The starting design was a nanobody that sat with CDR2 against a helix of its target, an HTH marR-type domain-containing protein from Actinomycetes, and with CDR3 along the acidic loop leading into that helix.

Target sequence: MSHPRKNLDTLIHSPVRFSLMAALQNLEDVDFRFLAELLEVSDSTLSQSLTALSDAGLITIRKEPAGRRVRTWVGLTTEGKDAFARHLATLRAILDAGQETTPSAEPPERTTP

Starting nanobody: QVQLVETGGGLVQPGGSLRLSCAASGFTFSKALMGWARQVPGKGLEWVSRILNNGMAAYQDSVKGRFTISRDNAKSTVYLQMNSLKPEDTAVYYCAKLSPRDGSGVDLWGQGTQVTVSS

This is the structural model for those sequences.
């Protein structure tokens, strides 16, 4: 309860899933090939990560015809954006706890009536 | 007026290098996703490299390690440094502004610049 690490989202806190969520923060929809190239992961690794995030409601997966093949499009849901923001806040809290020094530059002023 | 203007193409020997530039105007460049695509003779259009607004880049396998995409937001310019060029890199190279709305592709294409790798 007291240590901030206990609030980490274990689904998001993996190298590939974290990187995937981070990439999607600034994009609306991206194609599967773009993500695979950007993240430098195999198609199977990316597909497994997308399935896990989609099952949790954090991303959408949409398929469209593109000539003779099907293109897969990926985007964040509102819940996905919110979950990632909470995860980043937790990471920041962990960093602050690990670098802890006396946080106040001045002691509280004491006054007596 | 929204436009993309490519420069830097030309004839080069195998193993040589070229640097393509794409000057953009008419939109907020620092927020745009950009890319380079190429039309290889007798084949369809293919992505070469794409770059996010924060500078993270994606490359197709055949150019990884040889080509480098970069951007200069102050000059509203995206670059493609092409090293160790091979005859199969011969193509018309197009600069593109990617559409973030649906992620499907391209809001704007440049006119293209020819790159020819030949002895």
């Amino acid at each position: 309860m007291s240590h901030p690490r206990k609030n980490l989202d274990t689904l998001i806190h993996s190298p590939v899933r974290f990187s995937l969520m981070a990439a999607l923060q600034n994009l609306e929809d991206v194609d599967f090939r773009f993500l695979a190239e950007l993240l430098e992961v195999s198609d199977s690794t990316l597909s497994q990560s997308l399935t896990a995030l989609s099952d949790a409601g954090l991303i959408t997966i949409r398929k469209e015809p593109a000539g003779r093949r099907v293109r897969t499009w990926v985007g964040l849901t509102t819940e996905g954006k919110d979950a990632f923001a909470r995860h980043l806040a937790t990471l920041r809290a962990i960093l602050d706890a690990g670098q802890e020094t006396t946080p106040s530059a001045e002691p509280p002023e004491r006054t007596t009536p | 007026q929204v436009q993309l203007v490519e420069t830097g193409g030309g004839l080069v020997q195998p193993g040589g290098s070229l640097r393509l530039s794409c000057a953009a105007s008419g939109f907020t460049f620092s927020k745009a996703l950009m890319g380079w695509a190429r039309q290889v003779p007798g084949k369809g259009l293919e992505w070469v490299s794409r770059i996010l607004n924060n500078g993270m880049a994606a490359y197709q396998d055949s150019v990884k390690g040889r080509f480098t995409i970069s951007r200069d937001n102050a000059k509203s310019t995206v670059y493609l440094q092409m090293n160790s060029l091979k005859p199969e890199d011969t193509a018309v190279y197009y600069c593109a502004k990617l559409s973030p709305r649906d992620g499907s592709g391209v809001d704007l294409w440049g006119q293209g610049t020819q790159v020819t790798v030949s002895s």

Residues are numbered sequentially along each chain, not by an antibody scheme. Every structure and every change in binding described here was computed, not measured.

In CDR2, R50 formed salt bridges with target D31 and E37 and lay against target F34. Around it, binder L52, M56 and A58 together covered the helix face made by target F34, E37 and L38, while L33 of CDR1 met target L27. In CDR3, R101 rested on target E28, G103 made a backbone hydrogen bond with target D29, and S104 leaned on target W73.

The first variant, Y59→N + P100→K, was predicted to strengthen binding. Binder position 59 only grazed target E37 with either side chain. P100 had brushed target E28, and K100 extended that light contact to N26 and L27, while binder L52 eased off target F34 and M56 off target L38. A lysine plausibly suits an acidic loop, but these faint contacts do not explain the gain or assign it to either mutation. Both were carried forward in the best design so far.

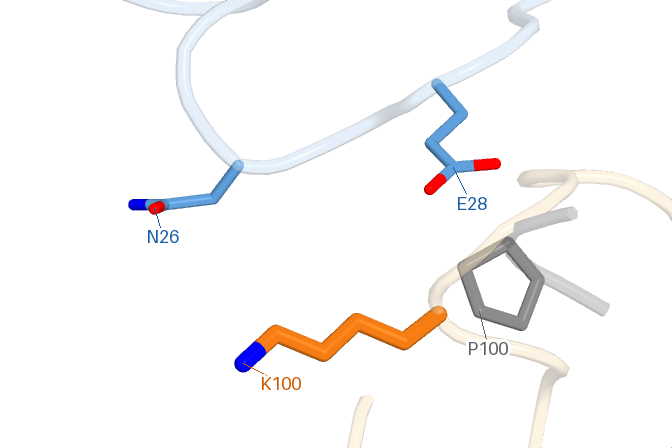
P100→K beside target N26 and E28, with the old side chain in gray, the new one in orange and target residues in blue. Throughout, dashed lines are the polar contacts of just the one model drawn; a bond that most other predictions lack is treated as absent in the text.

L52→F + G103→W brought a large predicted loss. Binder L52 had rested on target L38, and G103 had bonded to the backbone of target D29. The variant could not be placed reliably, so its contacts are unknown, though a tryptophan may be hard to fit where two backbones run so close.

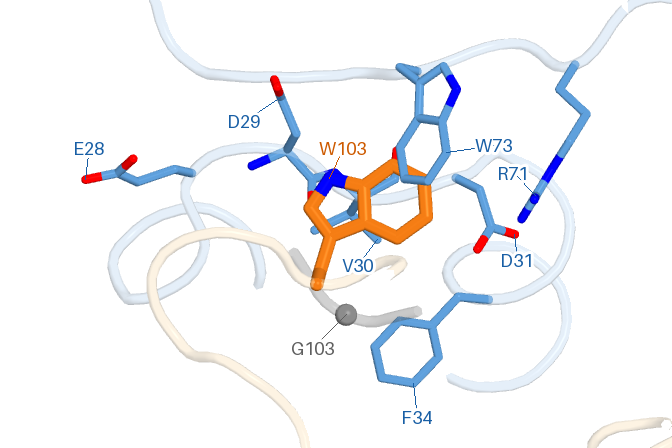
G103→W laid onto the earlier design's pose, near target D29, F34 and W73.

With R50→K + A57→Y, predicted binding was much weaker. Binder A57 had only skimmed target E37 and L38, whereas R50 had bridged target D31 and E37. No dependable complex emerged. Lysine keeps the charge but lacks arginine's broad, flat guanidinium group, which may be needed to span both carboxylates while lying on target F34.

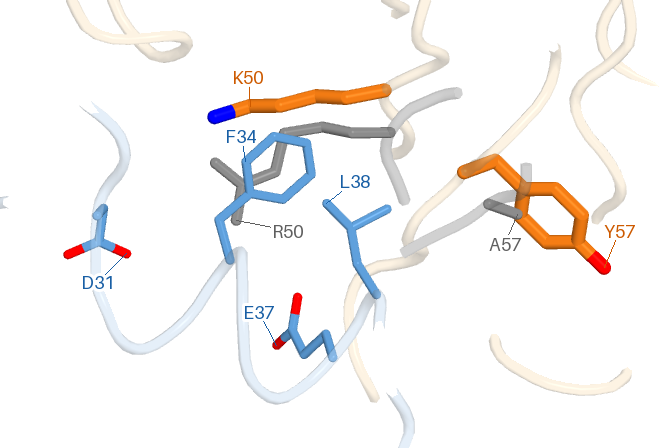
R50→K + A57→Y with target D31, F34, E37 and L38.

R50→K + N59→H was predicted to be strongly deleterious. It too had no clear binding mode. Since binder N59 had made only glancing contact with target E37, suspicion fell on the repeated loss of R50 and its salt bridges, although that mutation was not tested alone.

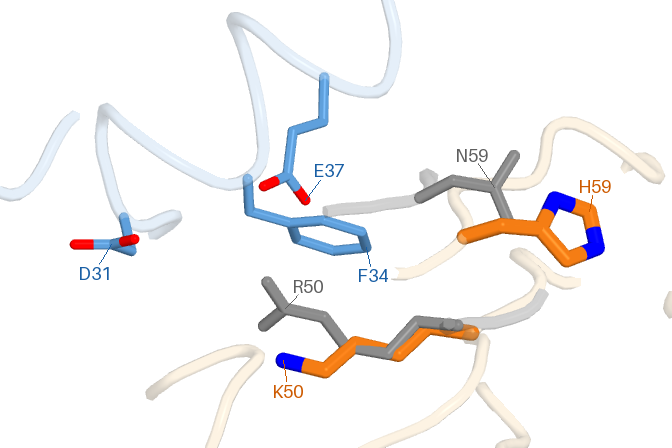
R50→K + N59→H with target D31, F34 and E37.

A58→K + S104→D underperformed the best design so far by a wide margin in silico. Binder A58 had nestled against target F34, E37 and L38, and S104 had hydrogen-bonded to target D31 and R71 while touching W73. With no trustworthy structure, one can only infer that lysine crowded the helix or that aspartate was repelled by target D31.

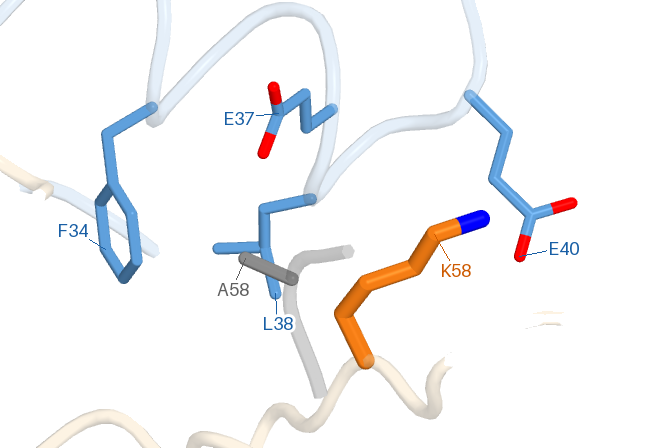
A58→K with target F34, E37, L38 and E40.

M56→W + G103→A was predicted to be neutral. Binder M56 had grazed target L38, and W56 added equally light contacts with target S19 and A23. A103 gave up glycine's backbone bond to target D29 but settled against target F34, perhaps an even trade. Neither mutation was kept from this variant.

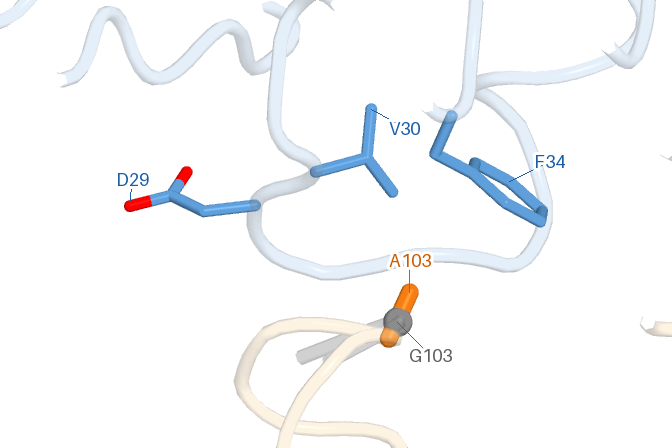
G103→A with target D29, V30 and F34.

R50→S + R101→Y was predicted to weaken binding greatly. The variant, which found no convincing placement, removed the charges behind the salt bridges from binder R50 to target D31 and E37 and from binder R101 to target E28. Neutral side chains probably complemented this acidic surface poorly.

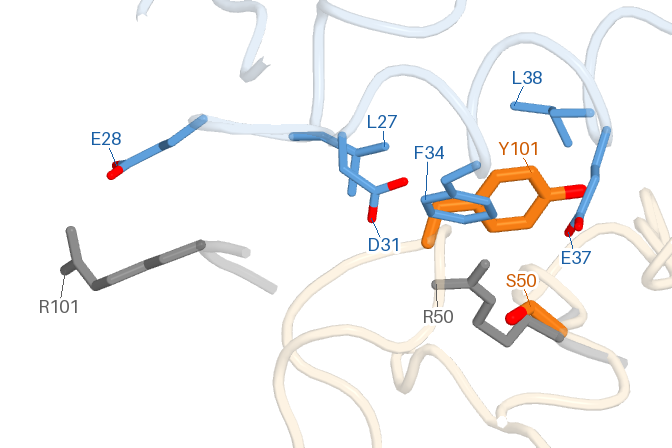
R50→S + R101→Y laid onto the earlier design's pose, near target E28, D31, F34 and E37.

For N59→F + G103→D, the predicted loss was large. Binder N59 had been at the fringe of target E37, and G103 had been bonded to target D29. The new arrangement was unresolved, but an aspartate at 103 would have brought like charges together.

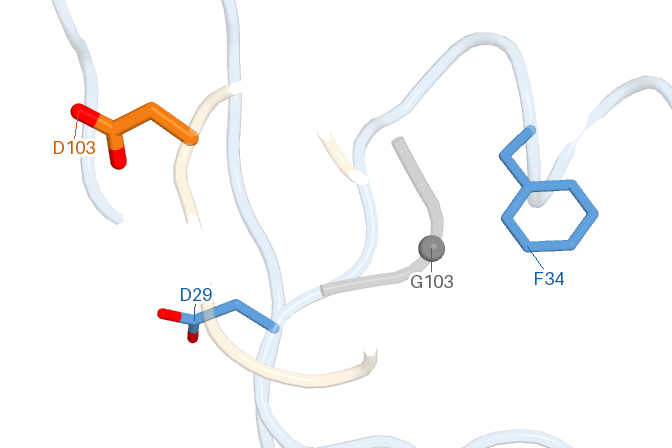
G103→D laid onto the earlier design's pose, near target D29 and F34.

A58→S + N59→G made predicted binding weaker. Binder S58 still met target E37 and L38 but lost F34, and G59 made no lasting contact. Binder L52 shifted from target L38 to F34, M56 closed onto target L38, and framework K64 left target E40. A hydroxyl may suit the spot beside target F34 less well than alanine's methyl group, or glycine may have loosened the binder's backbone.

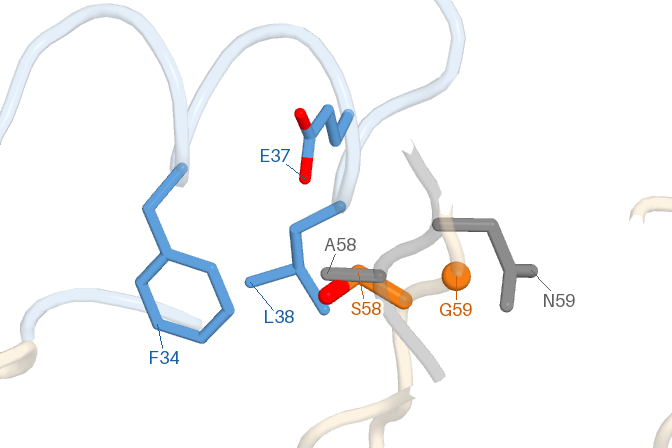
A58→S + N59→G with target F34, E37 and L38.

M56→W + D102→M produced a large predicted gain. Binder W56 sat against target L38, which methionine had only brushed. D102 had leaned on target W73, whereas M102 lay against target V30 and F34 and made backbone hydrogen bonds with E28 and D29. Binder R101 exchanged its backbone bond to target D29 for a salt bridge, L52 regained target F34, and S104 lost its bond to target D31.

Replacing a negative charge beside an acidic loop with a flexible hydrophobic chain is an attractive explanation, especially as W56 had already appeared in a neutral variant. That variant also changed G103, however, so the credit cannot be cleanly divided. Both mutations joined the best design so far.

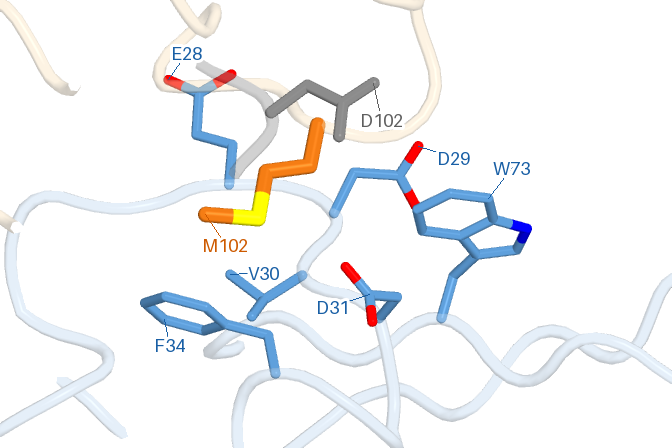
D102→M with target E28, D29, V30, D31, F34 and W73.

L52→V + A58→Y was predicted to be highly deleterious. Binder L52 had by now reached target L27, F34 and L38, with A58 tight against the same helix. No reliable complex was obtained. Valine may have been too short for the first site, or tyrosine too large for the second.

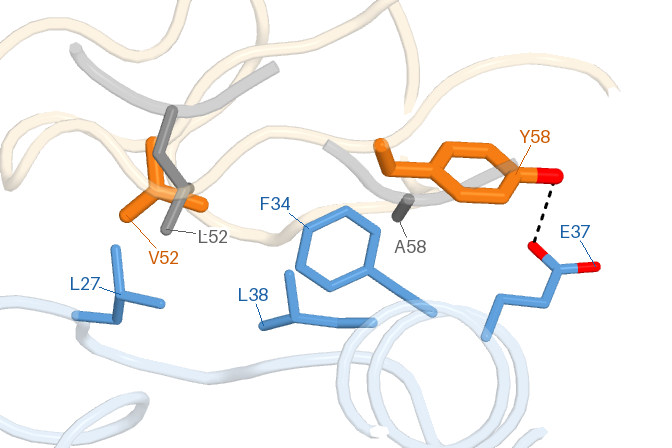
L52→V + A58→Y with target L27, F34, E37 and L38.

Predicted binding was far weaker with K100→H + M102→W. Both binder positions kept their backbone bonds to target E28, but H100 lost lysine's contact with target L27. W102 lay against target D29 and W73 instead of V30 and F34, and no longer bonded to the D29 backbone. Binder R101 also lost its salt bridge, and L33 left target L27. Although binder W56 gained target A23, the rings at 100 and 102 seem to have fitted the loop less well than flexible chains.

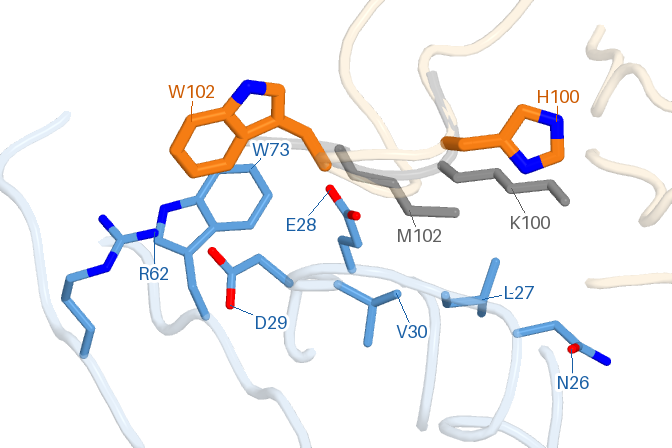
K100→H + M102→W with target L27, E28, D29, V30 and W73.

R101→S + G103→P underperformed in silico. Binder S101 stayed on target E28 and bonded to its backbone, but could not replace the salt bridge to D29. P103 gained hydrophobic contact with target L27, V30 and F34 while losing glycine's hydrogen bonds to D29, consistent with proline having no backbone NH. Binder S104 recovered target D31 and W73, yet K100 and M102 lost their backbone bonds to target E28. The new contacts apparently did not repay the disrupted ones.

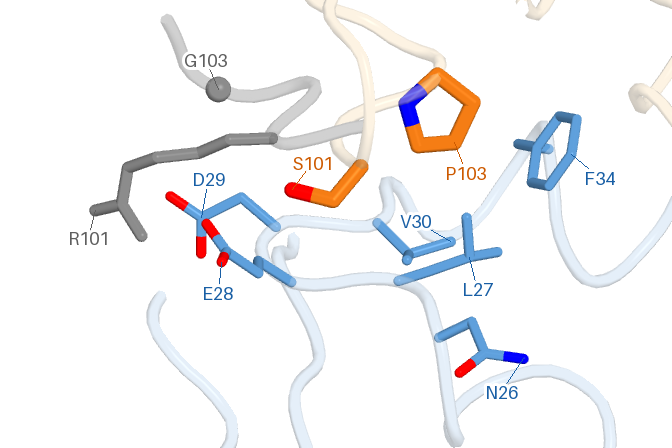
R101→S + G103→P with the old binder laid onto the new pose, near target L27, E28, D29, V30 and F34.

L52→W + R101→K led to a steep predicted loss. The variant's position on the target was uncertain. Tryptophan may have overfilled the space binder L52 occupied among target L27, F34 and L38, and lysine may not have reproduced the hold of binder R101 on target E28 and D29.

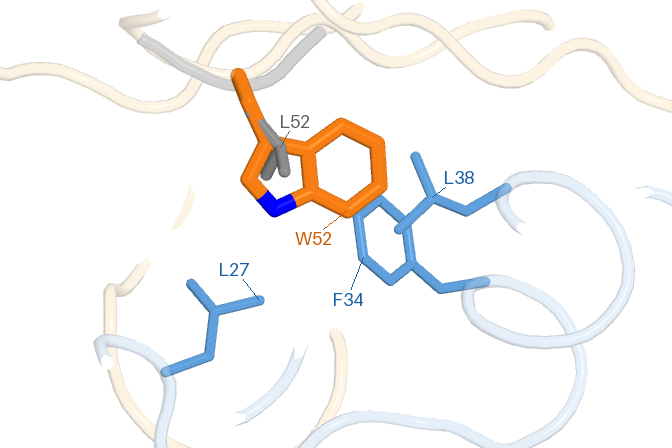
L52→W laid onto the earlier design's pose, near target L27, F34 and L38.

W56→V + N59→H was predicted to weaken binding sharply. Binder W56 had covered target L38, which a short valine might not reach, and N59 had only skirted target E37. No credible structure resulted, and those modest contacts do not readily explain so large an effect.

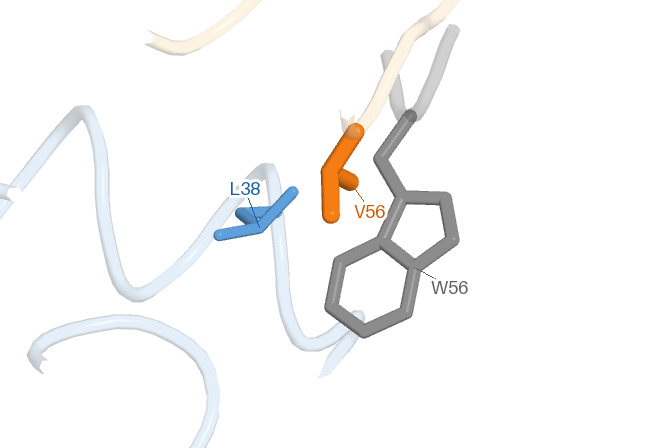
W56→V with target L38.

R50→E + M102→K underperformed badly in silico. No binding mode could be assigned. Glutamate would have faced target D31 and E37 with their own charge, and lysine would have put a charge where binder M102 had covered hydrophobic target V30 and F34. Either could account for the loss.

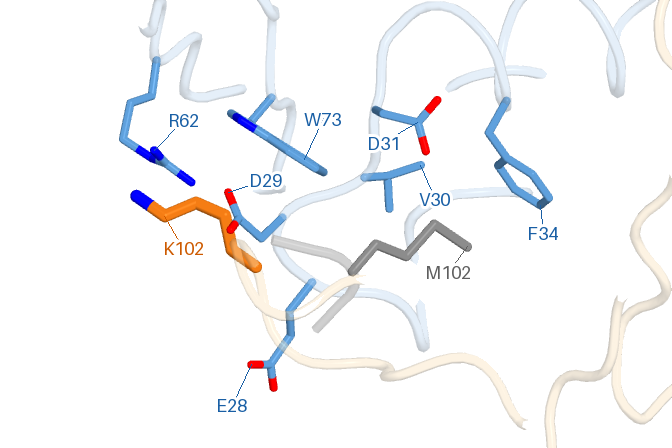
M102→K laid onto the earlier design's pose, near target E28, D29, V30 and F34.

N59→H + K100→Q was predicted to be deleterious. Binder H59 grazed target E37 much as asparagine had. Q100 only skimmed target N26, L27 and E28, without lysine's close contact with L27 or its backbone bond to E28. Binder W56 gained target A22 and A23, while L52 lost target L38. The contacts point toward position 100, but H59 had appeared only in losing variants and could not be cleared.

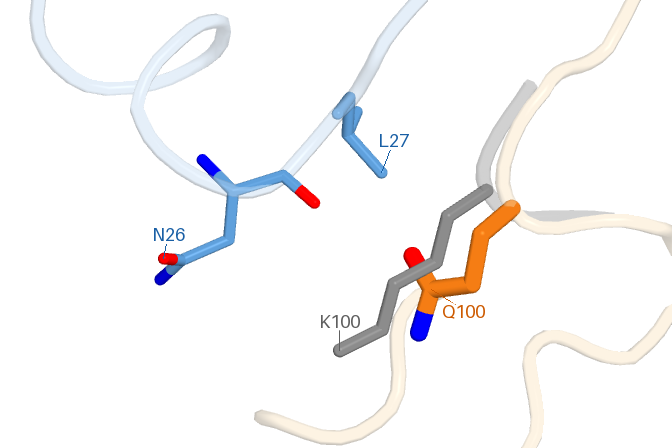
K100→Q with target N26 and L27.

With K31→E + M102→D, predicted binding was much weaker. Binder position 31 had no persistent target contact before or after. Restoring aspartate at 102 reduced methionine's hydrophobic contacts and backbone bonds to faint touches on target D29, V30, F34 and W73. Binder R50 also lost its bridge to target D31, L52 left target F34, and K100 lost its bond to target E28. This supported a central role for M102, though the charge reversal at binder 31 might also have hurt from a distance.

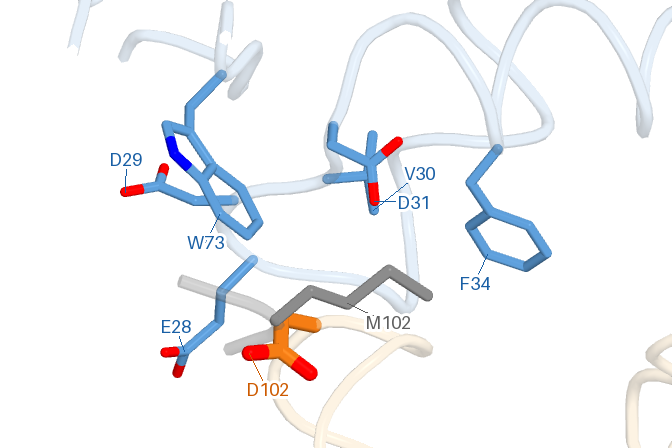
M102→D with target E28, D29, V30, D31, F34 and W73.

R50→W + K100→Y gave a large predicted loss. The variant had no well-defined place on the target. Tryptophan could not have supplied the salt bridges from binder R50 to target D31 and E37, and tyrosine removed another positive charge where K100 had lain along target L27 and E28.

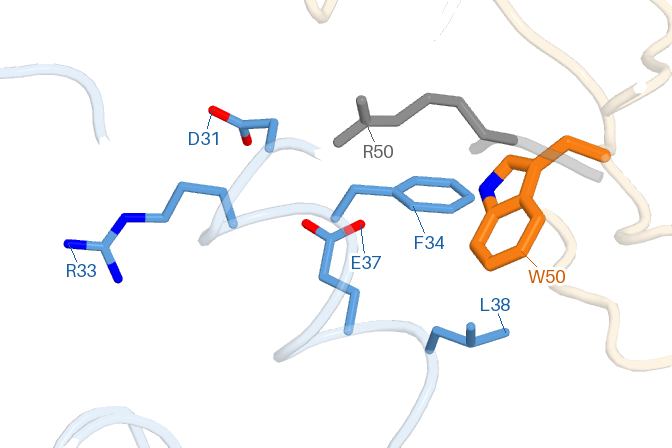
R50→W with target D31, R33, F34, E37 and L38.

The best design overall carried M56→W + Y59→N + P100→K + D102→M. Its predicted binding was far stronger than that of the starting design, and its interface was modelled with confidence.

Final nanobody: QVQLVETGGGLVQPGGSLRLSCAASGFTFSKALMGWARQVPGKGLEWVSRILNNGWAANQDSVKGRFTISRDNAKSTVYLQMNSLKPEDTAVYYCAKLSKRMGSGVDLWGQGTQVTVSS

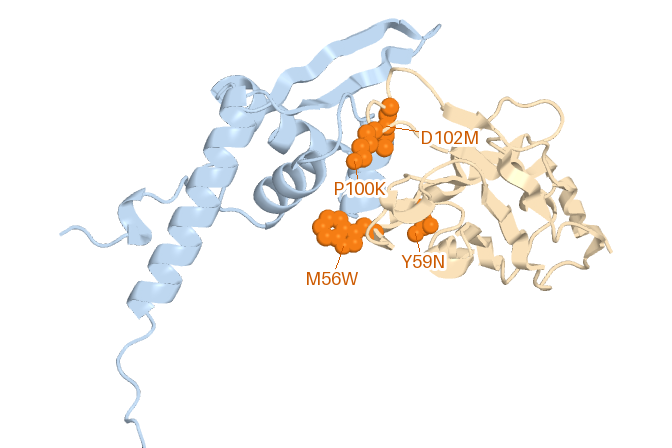
The whole final complex, with the target in pale blue, the binder in pale orange and the side chains that differ from the start as orange spheres.

Because mutations came in pairs, preferences at single positions remain inferences. On the helix side, the predictions favor arginine at binder position 50 to bridge target D31 and E37, a medium-sized leucine at 52 among target L27, F34 and L38, and a small alanine at 58. Tryptophan at 56 and asparagine at 59 belong to the best combination, though their own contributions are unclear.

Along the target's acidic loop, the predictions favor a CDR3 whose backbone pairs with target E28 and D29. That means lysine at binder 100, arginine at 101, a flexible hydrophobic methionine at 102 to reach target V30 and F34, and glycine, or possibly alanine, at 103. They argue against replacing R50, even with lysine, against acidic residues at 102 to 104, and against aromatic bulk at 52, 58 or 100 to 103.